The starting design is a 78-residue minibinder with three helices, and the model finds no convincing way to seat it on its target, an AtuA-like ferredoxin-fold domain-containing protein from Pseudomonadota.

Target sequence: MNPPLIAIPLYRLAHSRSGDKGDISNLSLIAWDPECYEALAAQVTEARVAAWFAYRNPRRVTRYTLPTLHAMNFVLEGVLDGGVNDALNLDTHGKSLSFRLLDMTVEVSPALAGRLPDIPGDRPAAA

Starting binder sequence: DVLNVIIDFFVNAALYLGFNGKTEEELFSILKKEFLTFIENNKELSELDKKHLRIESDAIIKMVIEQAKERKRKLEAQ

Modelled complex:
């Protein structure tokens, strides 16, 4: 009999970094191991990420995967200020969109959750 | 540009996973295999683009590994 799934934030399952250029944000999501990858690949879909970042009004969201490396990347077009206006850049300083991505949740077994870190790797701890 | 996105993605994947107990030769082999598979399955690349990327694949993966090593050194120097 399988225990019920629990919701945990992505930062417990993966690393993320942004590679921002112009108005595009490239958000990597690099799973700790294969079990984490399977949960992320199944649940962190293009549609979910598009909805999660709808407040930035992206023109297009595209997901790329490297299954053997347990990695995926999201290209978010039109979500950053163009980088030439200092006032618009003030709206984005402080945190990259990769930190926002890592706050999404996925459902995992208690066994998986129990073996994952509960403090983000290269992120501030949750308040 | 699709190529720049692909390269950055591979650099980040190599940075976080490729040095986790793998030799550089193992990482090169894995990344090259994944890169060629990714190229062949990418519907936004023309056949001419795929041909050029196949020819340049060794150089591209070498560059990916060098960039990942550079980013790792910068992180460790913090």
């Amino acid at each position: 009999m399988n225990p019920p799934l629990i919701a945990i934030p992505l930062y417990r399952l993966a690393h993320s970094r942004s590679g921002d250029k112009g108005d595009i944000s490239n958000l990597s999501l690099i799973a700790w191991d294969p079990e984490c990858y399977e949960a992320l690949a199944a649940q962190v879909t293009e549609a979910r990420v598009a909805a999660w970042f709808a407040y930035r009004n992206p023109r297009r969201v595209t997901r790329y995967t490297l299954p053997t490396l347990h990695a995926m990347n999201f290209v978010l077009e039109g979500v950053l200020d163009g980088g030439v206006n200092d006032a618009l850049n003030l709206d984005t300083h402080g945190k990259s969109l990769s930190f926002r991505l890592l706050d999404m949740t996925v459902e995992v077994s208690p066994a998986l959750a129990g073996r994952l870190p509960d403090i983000p790797g290269d992120r501030p701890a949750a308040a | 540009d699709v190529l720049n996105v692909i390269i950055d993605f591979f650099v980040n994947a190599a940075l976080y996973l490729g040095f986790n107990g793998k030799t550089e030769e193992e990482l090169f082999s894995i990344l090259k295999k994944e890169f060629l598979t990714f190229i062949e399955n990418n519907k936004e690349l023309s056949e001419l683009d795929k041909k050029h990327l196949r020819i340049e694949s060794d150089a591209i993966i070498k560059m990916v590994i060098e960039q990942a090593k550079e980013r790792k050194r910068k992180l460790e120097a913090q």

Every structure and outcome here is a prediction, with no binding measurement behind it. Each variant is made from, and compared with, the best design so far, called the parent. All substitutions are in the binder.

## Lysines at positions 9 and 34

What happens when Phe9 and Glu34 both change to Lys? The pair is expected to reduce affinity. Position 9 is in the first helix and position 34 in the second, but neither design has a reliable placement, so contacts cannot explain the result.

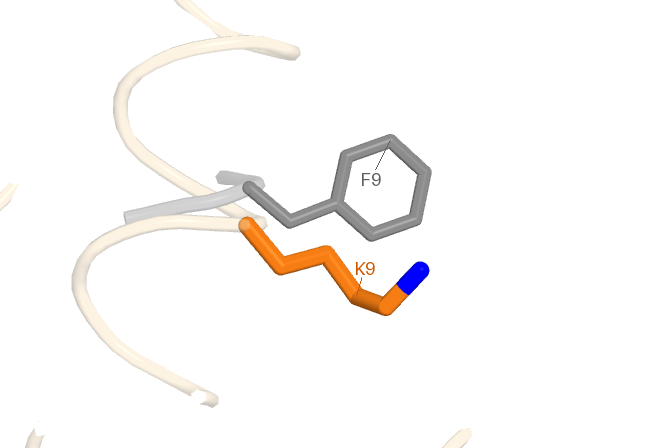
Phe9 to Lys, with the parent laid onto the variant's pose, the old side chain gray and the new one orange; target residues, blue in other close-ups, are too distant to appear. Throughout, dashed lines are the polar contacts of just the one model drawn; the text follows the consensus of the predictions, so the two can differ.

## Glutamate at 9, leucine at 34

How about Phe9 to Glu with Glu34 to Leu? This variant is less likely to bind, by the model. It trades an aromatic ring for a charge and a charge for a hydrophobic group, still without a dependable pose to interpret. The starting design remains the parent.

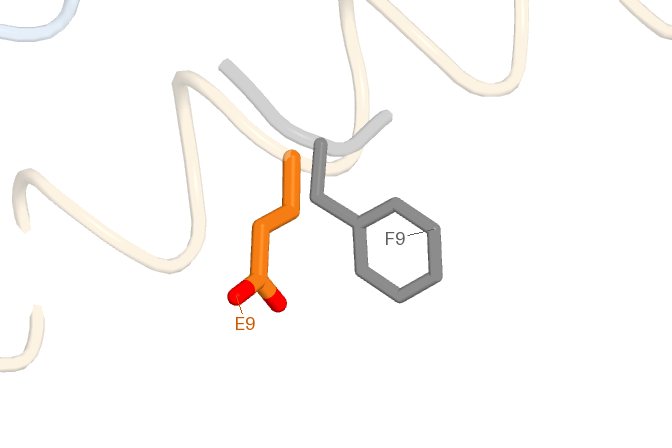
Phe9 to Glu, with the parent overlaid on the variant's pose and no target residue near enough to draw.

## Positions 13 and 71

What do Ala13 to Val and Arg71 to Leu do together? They are predicted to stabilize the complex greatly, and both are carried forward.

The binder now takes a defined position. Val13, in the first helix, lightly brushes the target's Ile30, Leu66, Leu69 and Ala71, while Leu71, in the third, rests against target Arg17. Valine may suit that hydrophobic patch better than alanine, and removing the binder's arginine may relieve repulsion from Arg17. Neither substitution can be credited alone.

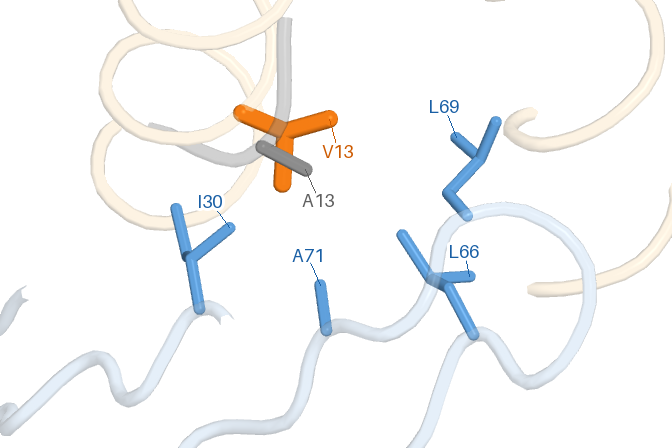
Ala13 to Val beside target Ile30, Leu66, Leu69 and Ala71.

## Positions 12 and 16

What follows from Asn12 to Asp and Tyr16 to Lys, both in the first helix? The combination is computed to be unfavorable.

Asn12 lies against target Ser28, whereas Asp12 hydrogen-bonds to the target's His15 and Ser28 and forms a salt bridge with its Arg17. Lys16 meets target Ile30 and Trp32, as the tyrosine does. The new polar bonds may not repay the cost of stripping water from charged groups, or lysine may replace the ring poorly.

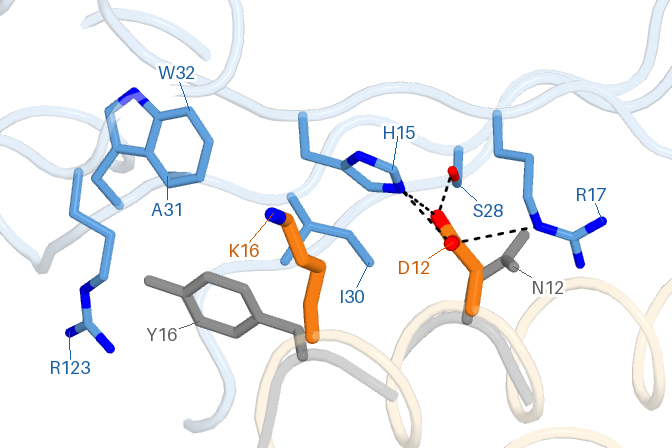
Asn12 to Asp and Tyr16 to Lys, with target residues including His15, Arg17, Ser28, Ile30 and Trp32.

## Position 9 alone

What does Phe9 to Lys do by itself? It is expected to reduce affinity sharply. In the parent, the ring nestles among the target's Tyr64, Leu66, Ala71, Met72 and Asn73; with lysine, the model can no longer place the binder reliably. A flexible, charged side chain probably cannot fill this largely nonpolar site as a flat ring does.

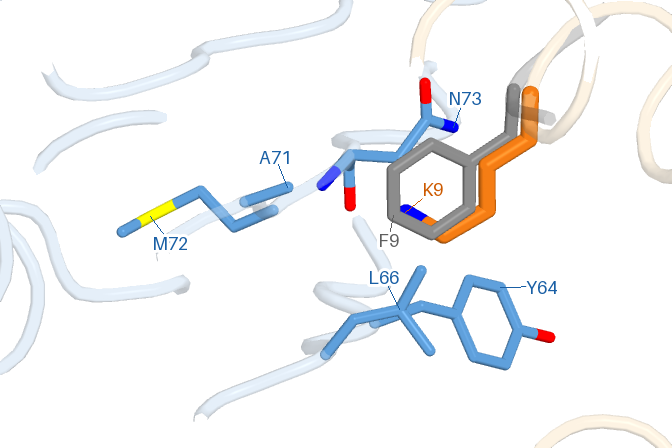
Phe9 to Lys, laid onto the parent's pose among target Tyr64, Leu66, Ala71, Met72 and Asn73.

## Positions 19 and 20

How does the binder respond to Phe19 to Asp with Asn20 to Glu? Predicted affinity is essentially unchanged, and the parent stays.

Phe19 only grazes target Arg123, and Asp19 forms a salt bridge with it. Meanwhile Asn20's hydrogen bond to that arginine disappears, and Glu20 finds no lasting partner. Gain and loss may cancel at this end of the first helix.

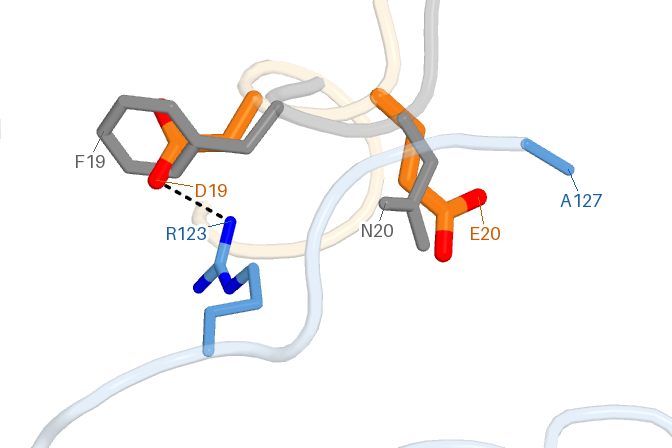
Phe19 to Asp and Asn20 to Glu near target Arg123 and Ala127.

## Methionine at 34

What is the effect of Glu34 to Met? It is predicted to destabilize the complex severely. Glu34 hydrogen-bonds to target Thr68 and leans on target Leu69, while the variant has no trustworthy pose. Methionine offers similar length but no carboxylate, which suggests that the polar tip matters here.

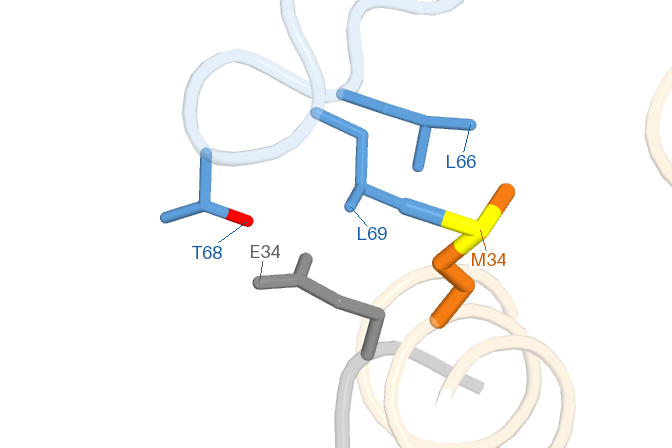
Glu34 to Met with target Leu66, Thr68 and Leu69.

## Leucines at 8 and 12

What comes of Asp8 to Leu and Asn12 to Leu? Together they are expected to enhance affinity, and this variant becomes the parent.

Asp8 makes only glancing contact with target Gly19 and Asn26, whereas Leu8 packs against target Asn26 and Leu88. Leu12 keeps the contact with target Ser28 and adds Gly19 and Asn26. Elsewhere, the binder's Leu71 and Leu75 reach target Leu90, though its Tyr16 leaves target Trp32. Broader packing plausibly explains the gain, but this comparison cannot divide it between the substitutions.

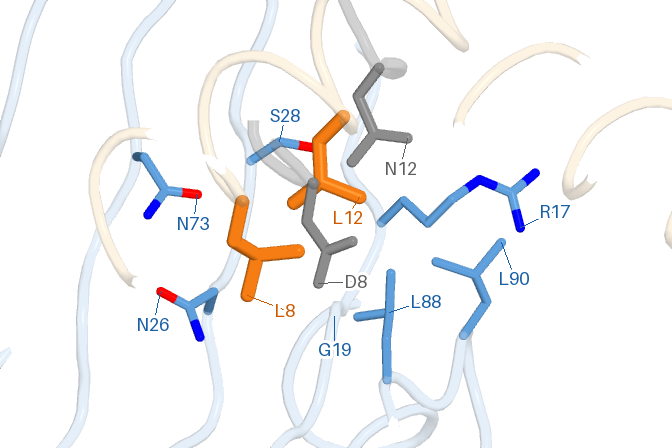
Asp8 to Leu and Asn12 to Leu, with target residues including Gly19, Asn26, Ser28, Leu88 and Leu90.

## Position 30

Does Ile30 to Val, in the second helix, make a difference? It is computed to be unfavorable. Both side chains touch target Leu69, so the contacts give no clear explanation. Valine is one carbon smaller and may cover that leucine less fully.

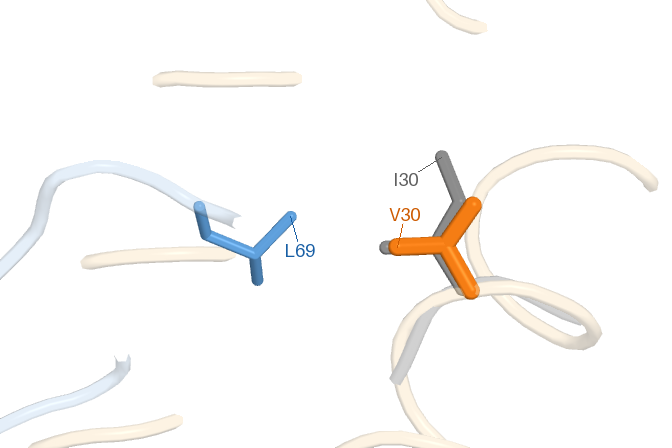
Ile30 to Val next to target Leu69.

## Position 17

What happens with Leu17 to Lys, in the first helix? By the model, binding becomes less likely.

Leu17 has no consistent contact with the target. Lys17 reaches the target's Ile30, Leu69 and His70, hydrogen-bonding to His70 and to the backbone of Ala31 and Trp32. However, the binder shifts: its Val5 exchanges target Tyr64 and Val75 for Asn26, which its Leu8 no longer contacts. The new interactions seem to come at the expense of a better overall fit.

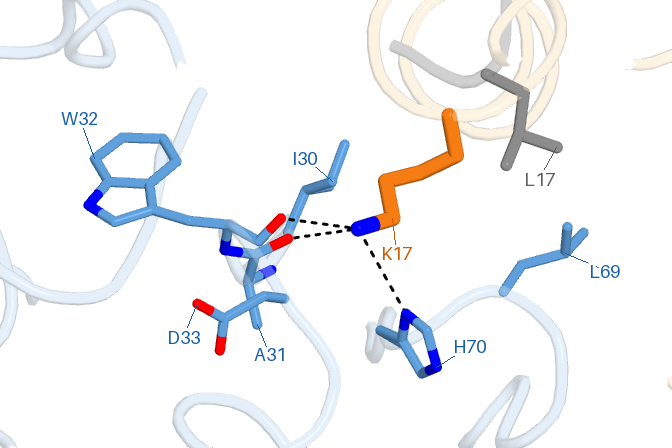
Leu17 to Lys, with the parent laid onto the new pose near target Ile30, Ala31, Trp32, Asp33, Leu69 and His70.

## Position 10

How does Phe10 to Val fare? A large reduction in affinity is expected. Phe10, in the first helix, sits against target Leu66, and with valine the binder's placement becomes uncertain. The smaller side chain may fall short of that leucine, and its branching near the backbone is also less suited to a helix.

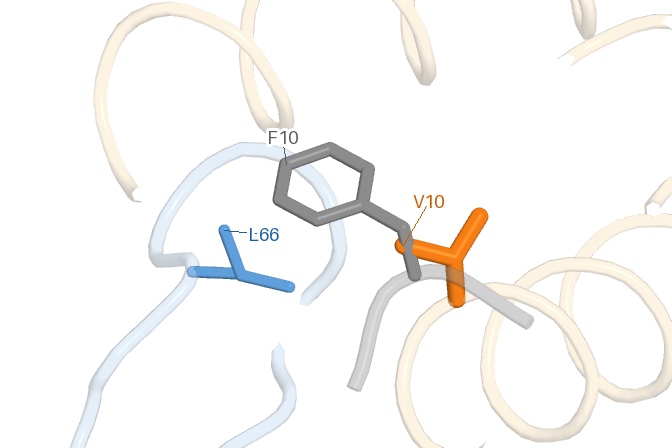
Phe10 to Val beside target Leu66.

## Positions 34 and 38

What if Glu34 to Asp is combined with Phe38 to Leu? The result is computed to be strongly unfavorable.

In the parent's second helix, Glu34 engages target Thr68 and Leu69, and Phe38 covers target Tyr64 and Leu66. The variant has no well-defined pose. Although charge and hydrophobic character are preserved, both side chains shrink, so lost reach at either position could be responsible.

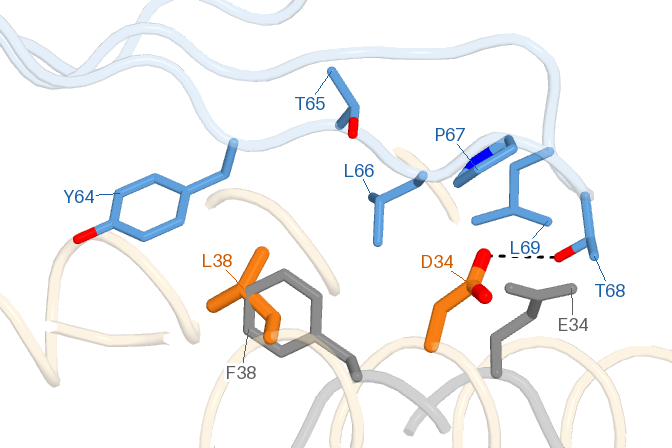
Glu34 to Asp and Phe38 to Leu along target residues Tyr64 through Leu69.

## Position 8 alone

What does Leu8 to Asp, a return to the starting residue, do? It is predicted to stabilize the complex and is carried forward.

Asp8 gives up leucine's packing against target Asn26 but keeps target Leu88 and forms a salt bridge with target Lys21. The binder's Val11 also gains contact with Leu88. Charge pairing probably suits this spot better than hydrophobic bulk. The new parent differs from the one preceding the two leucines only by Asn12 to Leu, so that earlier predicted gain can now be assigned to Leu12.

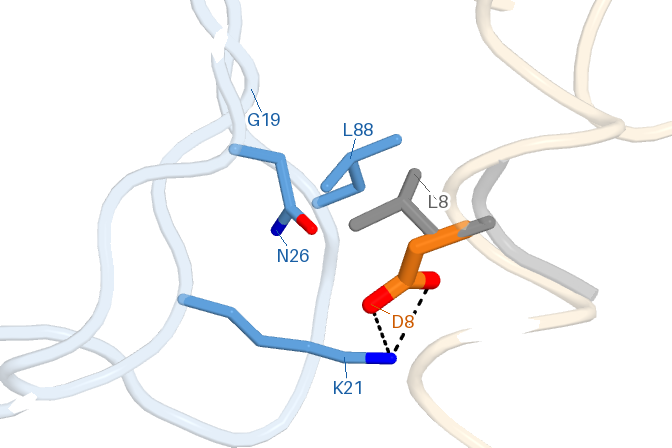
Leu8 to Asp with target Gly19, Lys21, Asn26 and Leu88.

## Position 17 with Asp8 present

How does Leu17 to Lys behave in this parent? It makes binding far less likely, by the model.

Unlike leucine, the lysine again reaches target Ile30, Leu69 and His70 and bonds to the backbone of Ala31 and Trp32, and again the binder moves. This time the move breaks the salt bridge between binder Asp8 and target Lys21, which may explain the larger penalty.

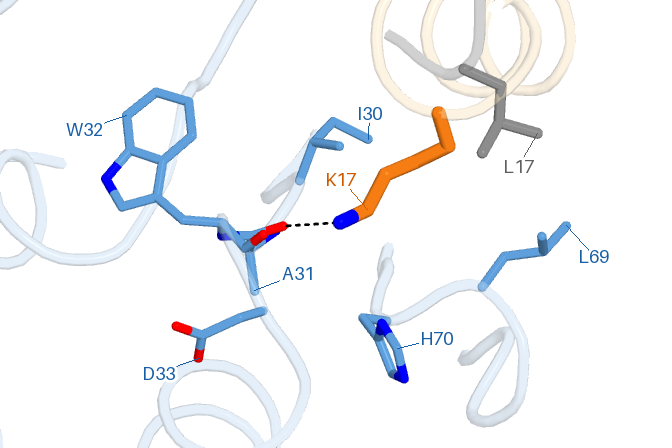
Leu17 to Lys, with the parent superimposed on the new pose and target residues including Ile30, Trp32, Leu69 and His70.

## Positions 12 and 23

What results from Leu12 to Asp with Thr23 to Ser? The pair is expected to reduce affinity.

Asp12 replaces leucine's packing against target Gly19 and Asn26 with a salt bridge to target Arg17 and a hydrogen bond to Ser28. The binder's Asp8 also loses target Lys21. Position 23, in a loop, has no persistent target contact with either side chain, so position 12 is the likelier cause, though it is not isolated.

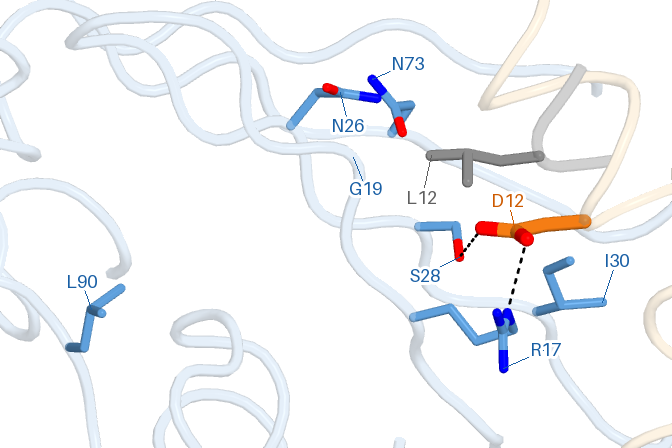
Leu12 to Asp, with target residues including Arg17, Gly19, Asn26 and Ser28.

## Histidine at 34

Where does Glu34 to His leave the design? The substitution is predicted to destabilize the complex. Histidine retains both the hydrogen bond to target Thr68 and the packing against target Leu69, so the contacts do not account for the decline. Glutamate's charge or flexibility may supply something that the ring lacks.

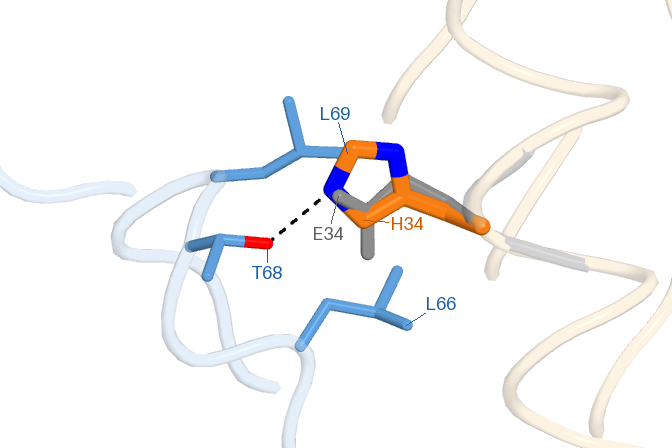
Glu34 to His near target Leu66, Thr68 and Leu69.

## Methionine at 44

What about Glu44 to Met, in a binder loop? It is computed to be highly unfavorable. Glu44 forms a salt bridge with target Arg60 and a hydrogen bond with target Tyr64. Methionine lacks the carboxylate behind both, a likely reason that the model cannot settle on a pose.

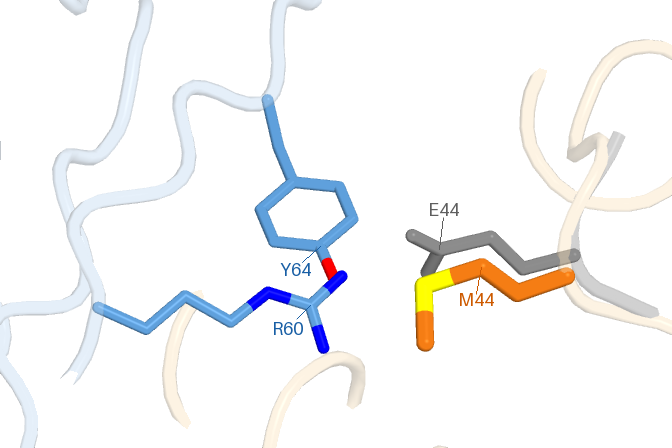
Glu44 to Met, laid onto the parent's pose beside target Arg60 and Tyr64.

## Aspartate at 44

And what does Glu44 to Asp do? It is expected to reduce affinity greatly. Aspartate keeps the negative charge, yet loses the salt bridge to target Arg60 and only skims target Tyr64. Being one methylene shorter, it apparently lacks the reach that this position needs along with charge.

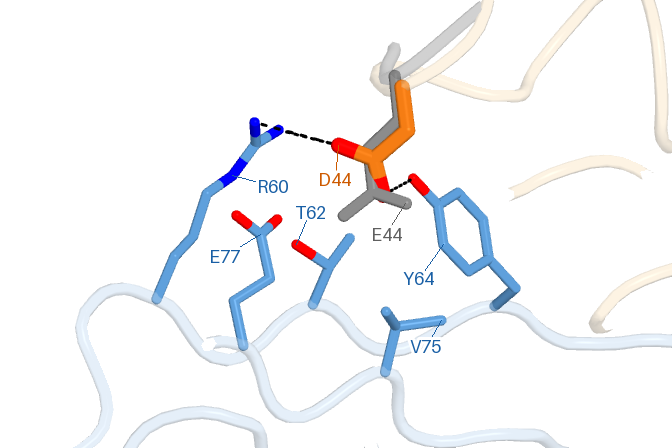
Glu44 to Asp, with the parent laid onto the new pose near target Arg60, Thr62, Tyr64, Val75 and Glu77.

## What does this target want from a binder?

The best design overall is the variant that restores Asp8. It differs from the start by Asn12 to Leu, Ala13 to Val and Arg71 to Leu, and by the model it is far more likely to bind, with a confidently placed interface.

Final binder sequence: DVLNVIIDFFVLVALYLGFNGKTEEELFSILKKEFLTFIENNKELSELDKKHLRIESDAIIKMVIEQAKELKRKLEAQ

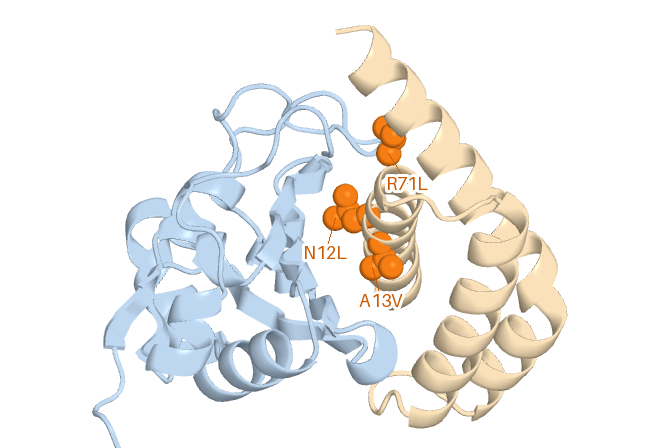
The final complex, with the target pale blue, the binder pale orange and side chains that differ from the start as orange spheres.

The predictions favor a hydrophobic center built on the binder's aromatic Phe9 and Phe10, joined by Phe38, around target Leu66, with Phe9 and Phe38 also meeting target Tyr64. They prefer isoleucine to valine at binder position 30, against target Leu69, and leucine at position 12, over the target strands bearing Gly19, Asn26 and Ser28. The binder's Val13 and Leu71 are favored as a pair, and its Leu15, Leu71 and Leu75 gather around target Leu90.

Around that packing, the predictions favor three acidic binder residues: Asp8 for target Lys21, Glu34 for target Thr68, and Glu44, with its full length, for target Arg60 and Tyr64.

They argue against charge at binder position 9, smaller side chains at 10, 30 and 44, replacement of either of those glutamates, and lysine at 17. Aspartate at 12 also looks unpromising, though it appears only alongside other substitutions. Added hydrogen bonds and salt bridges are not expected to help when they displace the contacts that already hold the binder in place.